# Designing a minibinder for a NUDIX protein

How does a small protein grip a surface where acidic, basic and nonpolar side chains lie close together? Any polar group it buries must give up water and find a new partner, and any charge it brings may meet both attraction and repulsion. The target posing this problem is a NUDIX domain-containing protein from Candidatus Saccharibacteria, and the binder is a 69-residue miniprotein. All structures and effects described here come from computation, not from experiment.

Target sequence: MKQLFTIDSKDYNPAWEKFYRPSVRGIILNKNHEIALIYSQKFHIYKFPGGGIEPGEDHLTALAREINEETGMTLIPESVQEFGEVLRIQGSGKLKDTILIQENYYYLCQTTGEIHEQHLDESEKAADFILKFVTLDEAIAANSDPNINLGPFDQGIVDRERRVLELVRDSIDHQQTSKL

Starting binder sequence: MIYYYLTFKEARRFRKKYKKEWKEFLKEKGYSEKEFLEEGKKSEGNYPSKGQNKVLSEFFEWLKKKKSQ

Co-folded model of the target and the binder:
Amino acid sequence: MKQLFTIDSKDYNPAWEKFYRPSVRGIILNKNHEIALIYSQKFHIYKFPGGGIEPGEDHLTALAREINEETGMTLIPESVQEFGEVLRIQGSGKLKDTILIQENYYYLCQTTGEIHEQHLDESEKAADFILKFVTLDEAIAANSDPNINLGPFDQGIVDRERRVLELVRDSIDHQQTSKL
Amino acid sequence: MIYYYLTFKEARRFRKKYKKEWKEFLKEKGYSEKEFLEEGKKSEGNYPSKGQNKVLSEFFEWLKKKKSQ
């Protein structure tokens, strides 16, 4: 999968033990180029639906599960295409003397038209995430707001999602330009 | 050895999916399930302790070897 960028916080001792959290994330565009994202009503930020891959779980299974849990939508497996990978490297805030390495795999995909109930985990419930269909510009603007205050939560998530949203927008603009 | 950074939800799903093998693994390695679970009570938030994540990562590697035999 194509490497898009790396976010390295450099807030760790390089000799610390490395723990890995491979994750999958869905890029779901409708015919009007609106994107399905989960929106925090508490922090006013957008996040791609997605999450950690469980041991022994393949990417497609993890993607379908995470999209269903976070948005209530059903992935169309044959629609899935690779978009790119974002690497995140940081000191773990939760585990002592630990480097967290997160490989984020982004996939273009489509869903069926039905939207069922969300099944959020405790951190997602605390952030009050809801499904929204929004323009790329609206999502980018929200995640670019200099007044965002995440408190103890990781600012790197906001930057990661904003930069991917920008790349998605560029991809659409490039396609429209090349047709001309 | 690759160590994974799991949530409690993910750890529970993994152990539940391989419940028989998990018990076999603990017995073979001489690990106490009681001590493993008690270590989790020391953790804050959604994540198992570093020690729990290491044991779960060892279990995954053990499973891979078991399937290849």
């Amino acid at each position: 999968m194509k490497q898009l960028f790396t976010i390295d916080s450099k807030d760790y001792n390089p000799a610390w033990e490395k723990f890995y959290r491979p994750s999958v994330r869905g890029i779901i565009l409708n015919k009007n180029h609106e994107i399905a994202l989960i929106y925090s009503q508490k922090f006013h930020i957008y996040k791609f639906p997605g999450g950690g891959i469980e041991p022994g779980e393949d990417h497609l299974t993890a993607l379908a599960r995470e999209i269903n849990e976070e948005t209530g939508m059903t992935l169309i497996p044959e629609s899935v295409q690779e978009f790119g990978e974002v690497l995140r490297i940081q000191g773990s805030g939760k585990l002592k003397d630990t480097i967290l390495i997160q490989e984020n795999y982004y996939y273009l995909c489509q869903t069926t038209g039905e939207i069922h109930e969300q099944h959020l985990d405790e951190s997602e419930k605390a952030a009050d995430f809801i499904l929204k269909f929004v323009t790329l510009d609206e999502a980018i603007a929200a995640n670019s707001d200099p007044n965002i205050n995440l408190g103890p939560f990781d600012q790197g998530i906001v930057d990661r999602e904003r930069r991917v949203l920008e790349l998605v927008r560029d991809s659409i603009d490039h396609q429209q330009t090349s047709k001309l | 050895m690759i160590y994974y950074y799991l949530t409690f939800k993910e750890a529970r799903r993994f152990r539940k999916k391989y419940k028989k093998e998990w018990k076999e693994f603990l017995k073979e390695k001489g690990y106490s399930e009681k001590e493993f679970l008690e270590e989790g009570k020391k953790s804050e938030g959604n994540y198992p302790s570093k020690g729990q994540n290491k044991v779960l990562s060892e279990f995954f590697e053990w499973l891979k070897k078991k399937k290849s035999q």

In the starting model, the binder's first strand pairs with the target strand around Y20. Its first helix faces target E54, P55 and E69, while its fourth helix reaches target E17 and F19 at one end and P55 at the other. Each design is made from, and compared with, the best binder so far, called the reference. Replacements always refer to the binder.

## 1. E44K/G51I

Q: Is E44K/G51I predicted to bind more strongly or more weakly than the starting binder?

A: More strongly. Neither loop position 44 nor position 51 in the fourth helix makes steady contact with the target, before or after, so contacts do not explain the gain. Isoleucine may steady the helix better than flexible glycine, or losing the acid may help, but the two effects cannot be separated. Both replacements are carried forward in the new reference.

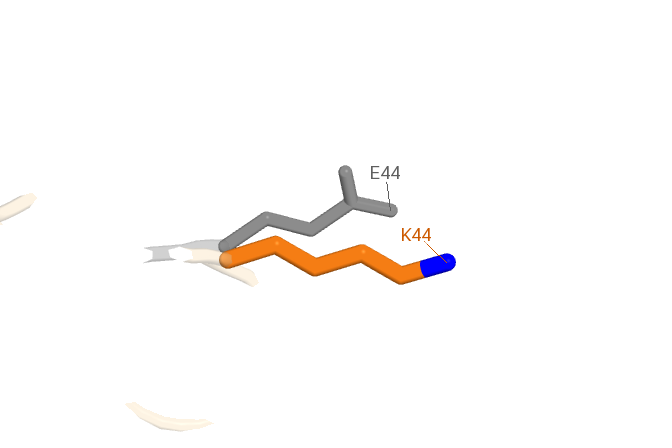
E44K is shown with the old side chain in gray and the new in orange; target residues, blue in these close-ups, are too distant to appear here. In every panel, a dashed line is a polar contact in that particular model; the description keeps to bonds found in a majority of the models.

## 2. L6I/F60P

Q: Would L6I/F60P bind more weakly than the reference, or more strongly?

A: Much more weakly, the model predicts. Binder L6, in a loop, rests against target P55, whereas isoleucine only grazes P55 and R21. Binder F60 covers target P55 and G56, and proline keeps only P55. Proline also lacks the backbone NH that a helix needs, so it may distort the fourth helix. Either replacement could be responsible, and neither is kept.

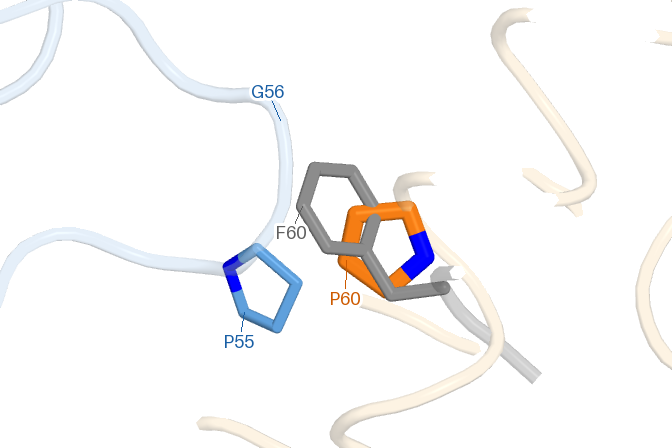
F60P is shown beside target P55 and G56.

## 3. E10K/Y47D

Q: What does E10K/Y47D do to predicted affinity?

A: It reduces it sharply. Binder E10, in the first helix, forms a salt bridge with target R21 but sits near the acidic E66. Lysine reverses this, pairing with target E66 while losing R21 and approaching the positive R65. In a binder loop, D47 gains a salt bridge to target K94, which tyrosine only brushed. Binder Y5 also loses its hold on target F19, R21 and S92. The new charge pairs apparently cannot repay these losses, and the reference stays.

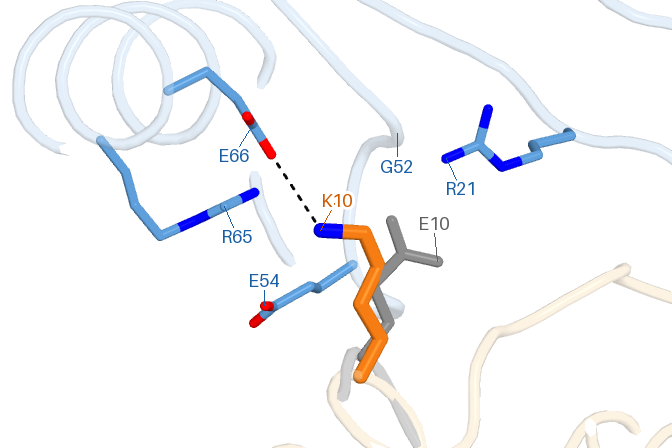
E10K is shown among target R21, G52, E54, R65 and E66.

## 4. Y5L/F60L

Q: Does Y5L/F60L hurt binding?

A: No, predicted binding is essentially unchanged. At strand position 5, leucine gives up tyrosine's contact with target F19 and its hydrogen bond to S92. It still nestles against target L95 and L100 and keeps the backbone hydrogen bonds to Y20 and R21. Binder L60 holds target P55 but lets go of G56, while binder Y4 gains contact with target Y20 and P22. Nonpolar bulk seems able to stand in for both rings, but without a gain the pair is not adopted.

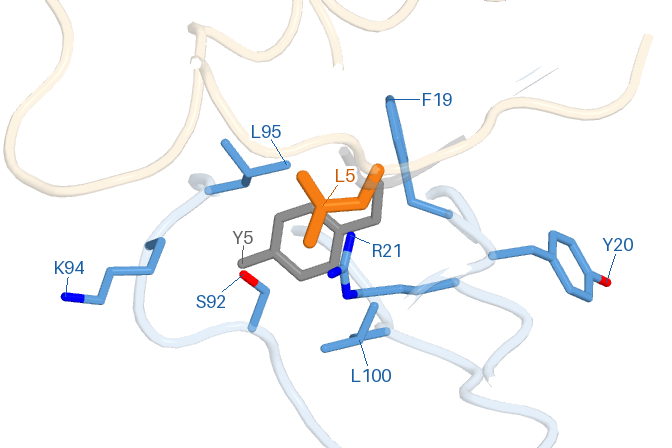
Y5L is shown with target F19, Y20, R21, S92, K94, L95 and L100.

## 5. F14K

Q: Is F14K helpful, harmful or neutral?

A: Very harmful, by prediction. Binder F14, in the first helix, lies against the ring of target P55. Lysine turns instead to target E54 and forms a salt bridge, and binder F60 loses touch with target G56. An exposed salt bridge competes with water, so it is probably a poor exchange for nonpolar cover over the proline. F14 stays.

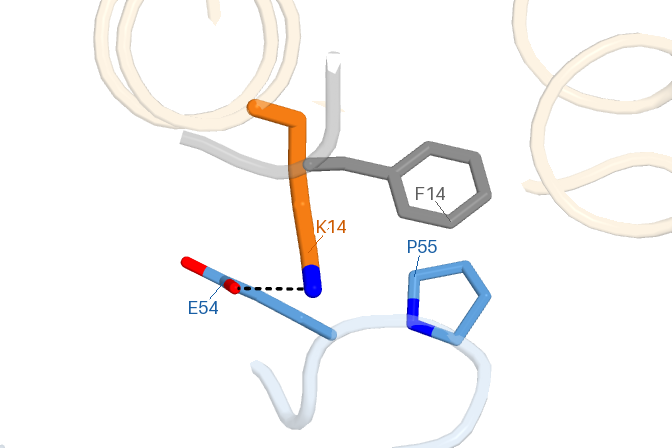
F14K is shown next to target E54 and P55.

## 6. Y5E/K50W

Q: Is Y5E/K50W a stronger or weaker binder than the reference?

A: Far weaker, according to the model. Binder K50, in the fourth helix, forms a salt bridge with target E17 and hydrogen bonds to T98 and the backbone of K96 and D97. Tryptophan retains only the nonpolar contacts with target F19 and L95. Binder E5 preserves most of tyrosine's contacts but puts a charge beside target L95 and L100. Both changes are plausibly costly, and both are discarded.

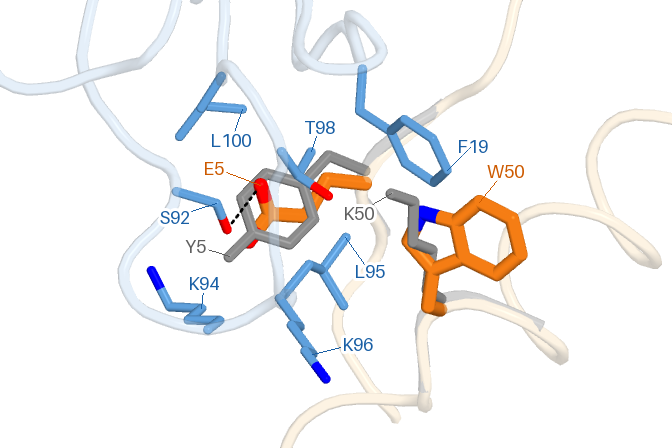
Y5E and K50W are shown with target F19, S92, K94, L95, K96, T98 and L100.

## 7. Y4W/F14I

Q: Would Y4W/F14I weaken binding or strengthen it?

A: Probably neither; the predictions are roughly equal. On the binder's strand, Y4 only skims the target, while the larger tryptophan settles against target P22, E54 and P55. Binder I14 keeps the contact with target P55 that lysine lost. This suggests that position 14 needs nonpolar character more than an aromatic ring, although W4 could be masking a cost. The reference is unchanged.

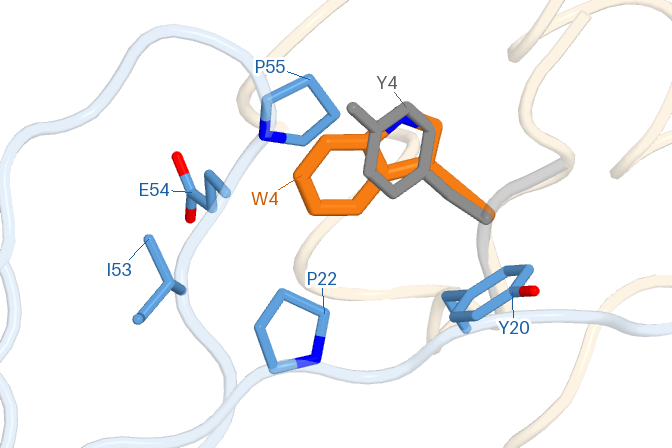
Y4W is shown with target Y20, P22, I53, E54 and P55.

## 8. R13Q

Q: What does R13Q do to affinity for the target?

A: It lowers the predicted affinity. From the first helix, binder R13 forms salt bridges with target E54 and E69, despite lying against the positive R65. Neutral glutamine still touches E54 but makes neither bridge. The attraction to the acids evidently outweighs the nearby like charge, and R13 is retained.

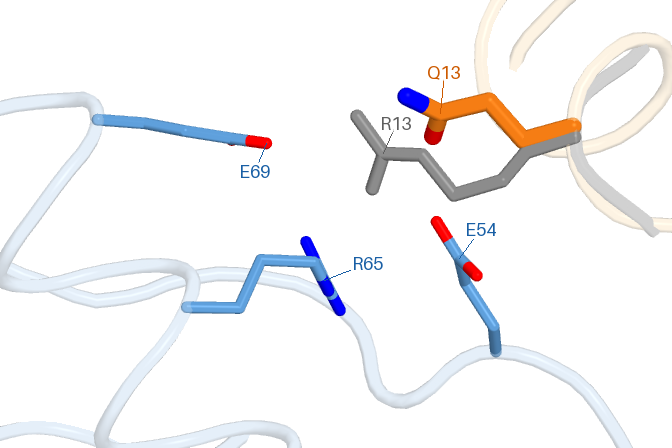
R13Q is shown with target E54, R65 and E69.

## 9. Y5R/F14R

Q: Does Y5R/F14R hurt binding?

A: Yes, it is predicted to hurt badly. Binder R5 keeps the strand pairing but loses target F19 and S92, and brings a positive charge up against R21, L95 and L100. Binder R14 pairs with target E54 and hydrogen bonds to the backbone of P55, but no longer covers that residue's ring. This echoes F14K, so position 14 might account for much of the loss. Neither arginine is kept.

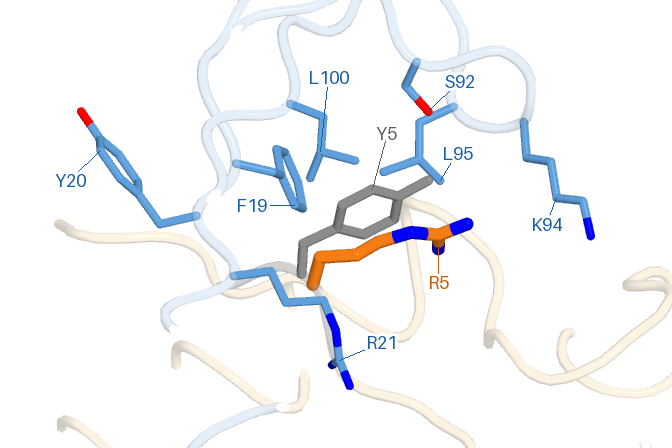
Y5R is shown with target F19, Y20, R21, S92, K94, L95 and L100.

## 10. K50G

Q: Does K50G help, hurt or make no difference?

A: It hurts predicted binding. Glycine loses the whole polar network with target E17, K96, D97 and T98, and hardly reaches F19 or L95. Binder Y5 also parts from target S92. Lysine appears to suit this spot because its hydrocarbon stem lies along nonpolar residues while its charged tip finds oxygen partners. Neither glycine nor tryptophan can do both, and K50 stays.

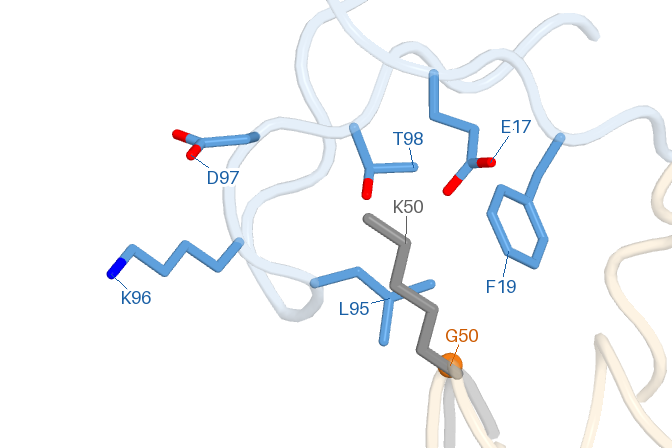
K50G is shown with target E17, F19, L95, K96, D97 and T98.

## 11. K54R

Q: Is K54R a stronger or weaker binder than the reference?

A: Weaker, in the prediction. At this position in the fourth helix, lysine and arginine both pair with target E17 and lean on F19. Elsewhere, binder Y3 gains contact with target E17 and binder Y5 loses some with target S92. These small shifts do not clearly explain the decline. The lysine is kept.

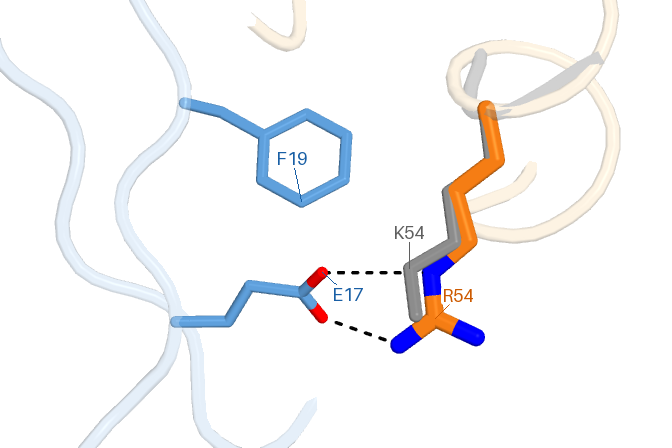
K54R is shown with target E17 and F19.

## 12. P48A

Q: Would P48A bind more weakly than the reference, or more strongly?

A: More strongly, the model predicts. Proline and alanine at this loop position both make only glancing contact with target L95. The differences lie elsewhere: binder Y4 now meets target P55 and binder Y47 meets target R21, while binder K50 lies less closely against target E17 but keeps its salt bridge. Removing proline's backbone constraint may let the binder seat itself better. P48A joins E44K/G51I in the new reference.

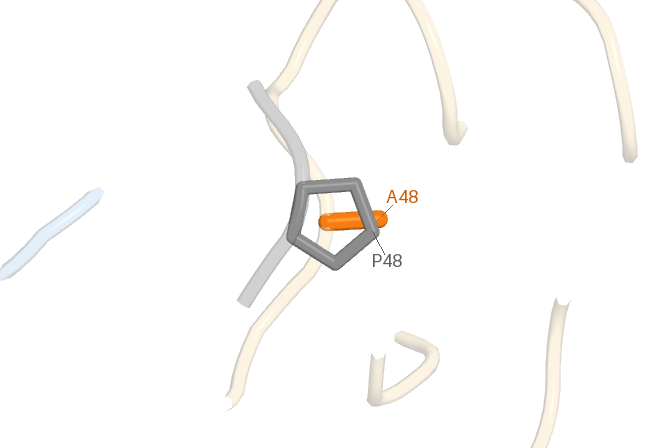
P48A is shown with no target residue near enough to be drawn.

## 13. Y5W/F60Q

Q: What does Y5W/F60Q do to predicted affinity?

A: It reduces it. Binder W5 keeps the contacts with target F19, R21, L95 and L100 but loses the hydrogen bond to S92. Binder Q60 touches target P55 without G56. The leucine pair lost these same S92 and G56 contacts at no net cost, so tryptophan's bulk or glutamine's polarity is a likelier cause. Neither is carried forward.

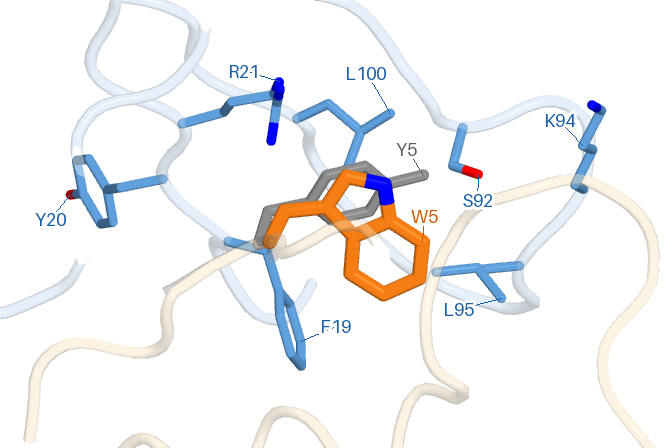
Y5W is shown with target F19, Y20, R21, S92, K94, L95 and L100.

## 14. E10L/R13K

Q: Does E10L/R13K hurt binding?

A: Yes, the predicted loss is large. Binder L10 still touches target E54 but cannot form a salt bridge with R21. Binder K13 pairs with target E54 but, unlike arginine, not with E69 as well. Binder K9 also loses its bridge to target E69. The first helix's charge network seems to unravel, though the blame cannot be divided between the replacements. The reference stands.

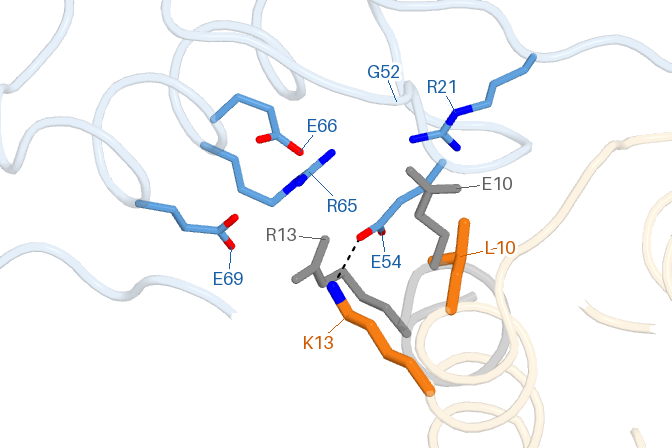
E10L and R13K are shown with target R21, G52, E54, R65, E66 and E69.

## 15. K44Q

Q: Is K44Q helpful, harmful or neutral?

A: Neutral, as far as the model can tell. Both side chains merely brush target K94 from the binder's loop. A positive charge here seems unnecessary, which suggests that the gain in design 1 comes from removing glutamate or from I51. K44 remains.

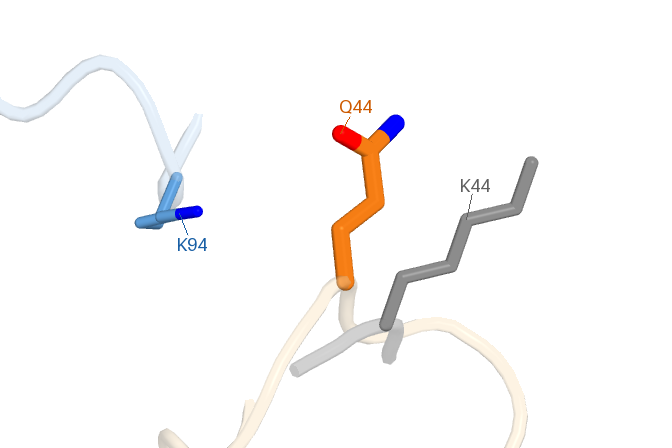
K44Q is shown near target K94.

## 16. L6E/N46Y

Q: Is L6E/N46Y a stronger or weaker binder than the reference?

A: It is predicted to be far weaker, and the model cannot place it reliably on the target, so its contacts are unknown. In the reference, binder L6 rests on target P55, and binder N46, in another loop, lightly touches target D121 and S123. A charge beside the proline or a bulky ring at position 46 could be disruptive, but this is conjecture. Both replacements are dropped.

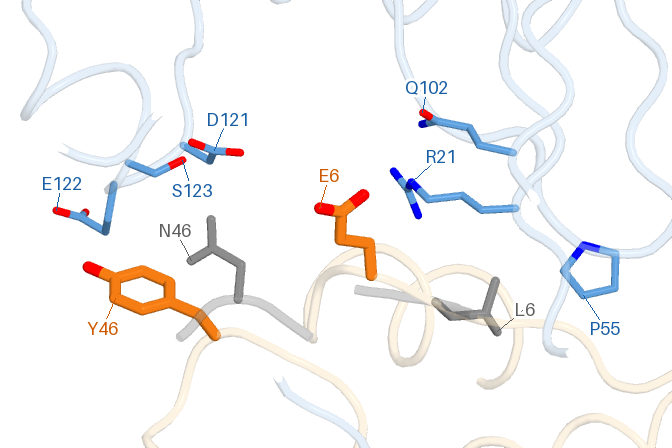
L6E/N46Y is overlaid on the reference's pose, with target R21, P55, Q102, D121, E122 and S123.

## The final binder

The best binder overall is design 12, carrying E44K/P48A/G51I. It has a confidently modelled interface and is predicted to bind far better than the start, although none of its replacements makes a substantial target contact.

Final binder sequence: MIYYYLTFKEARRFRKKYKKEWKEFLKEKGYSEKEFLEEGKKSKGNYASKIQNKVLSEFFEWLKKKKSQ

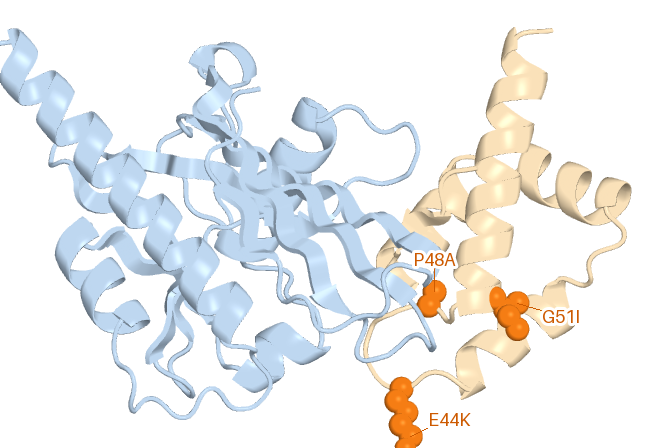
The final complex is shown with the target in pale blue, the binder in pale orange and the side chains that differ from the start as orange spheres.

## What this target wants

The predictions favor a binder strand that pairs with target Y20 through positions 3 and 5. The side chain at 5 should fit against target L95 and L100, with tyrosine or perhaps leucine. Around target P55, they favor nonpolar cover from binder L6, F14 and F60. Isoleucine at 14 and leucine at 60 appear tolerable, though each appears only alongside another replacement.

The favored charges are specific: binder E10 for target R21, binder R13 and K9 for target E69, with R13 also reaching E54, and binder K50 and K54 for target E17. K50 additionally ties into the target loop at K96 and D97.

The predictions argue against trading nonpolar cover for a salt bridge at position 14, removing the charged partners above, or assuming that lysine and arginine are interchangeable. Designs with a charge at 5 or 6, or proline or glutamine at 60, also fare poorly, with the cause less certain. They favor preserving the central contacts and making adjustments in the binder's nearby loop and fourth helix, around positions 44, 48 and 51.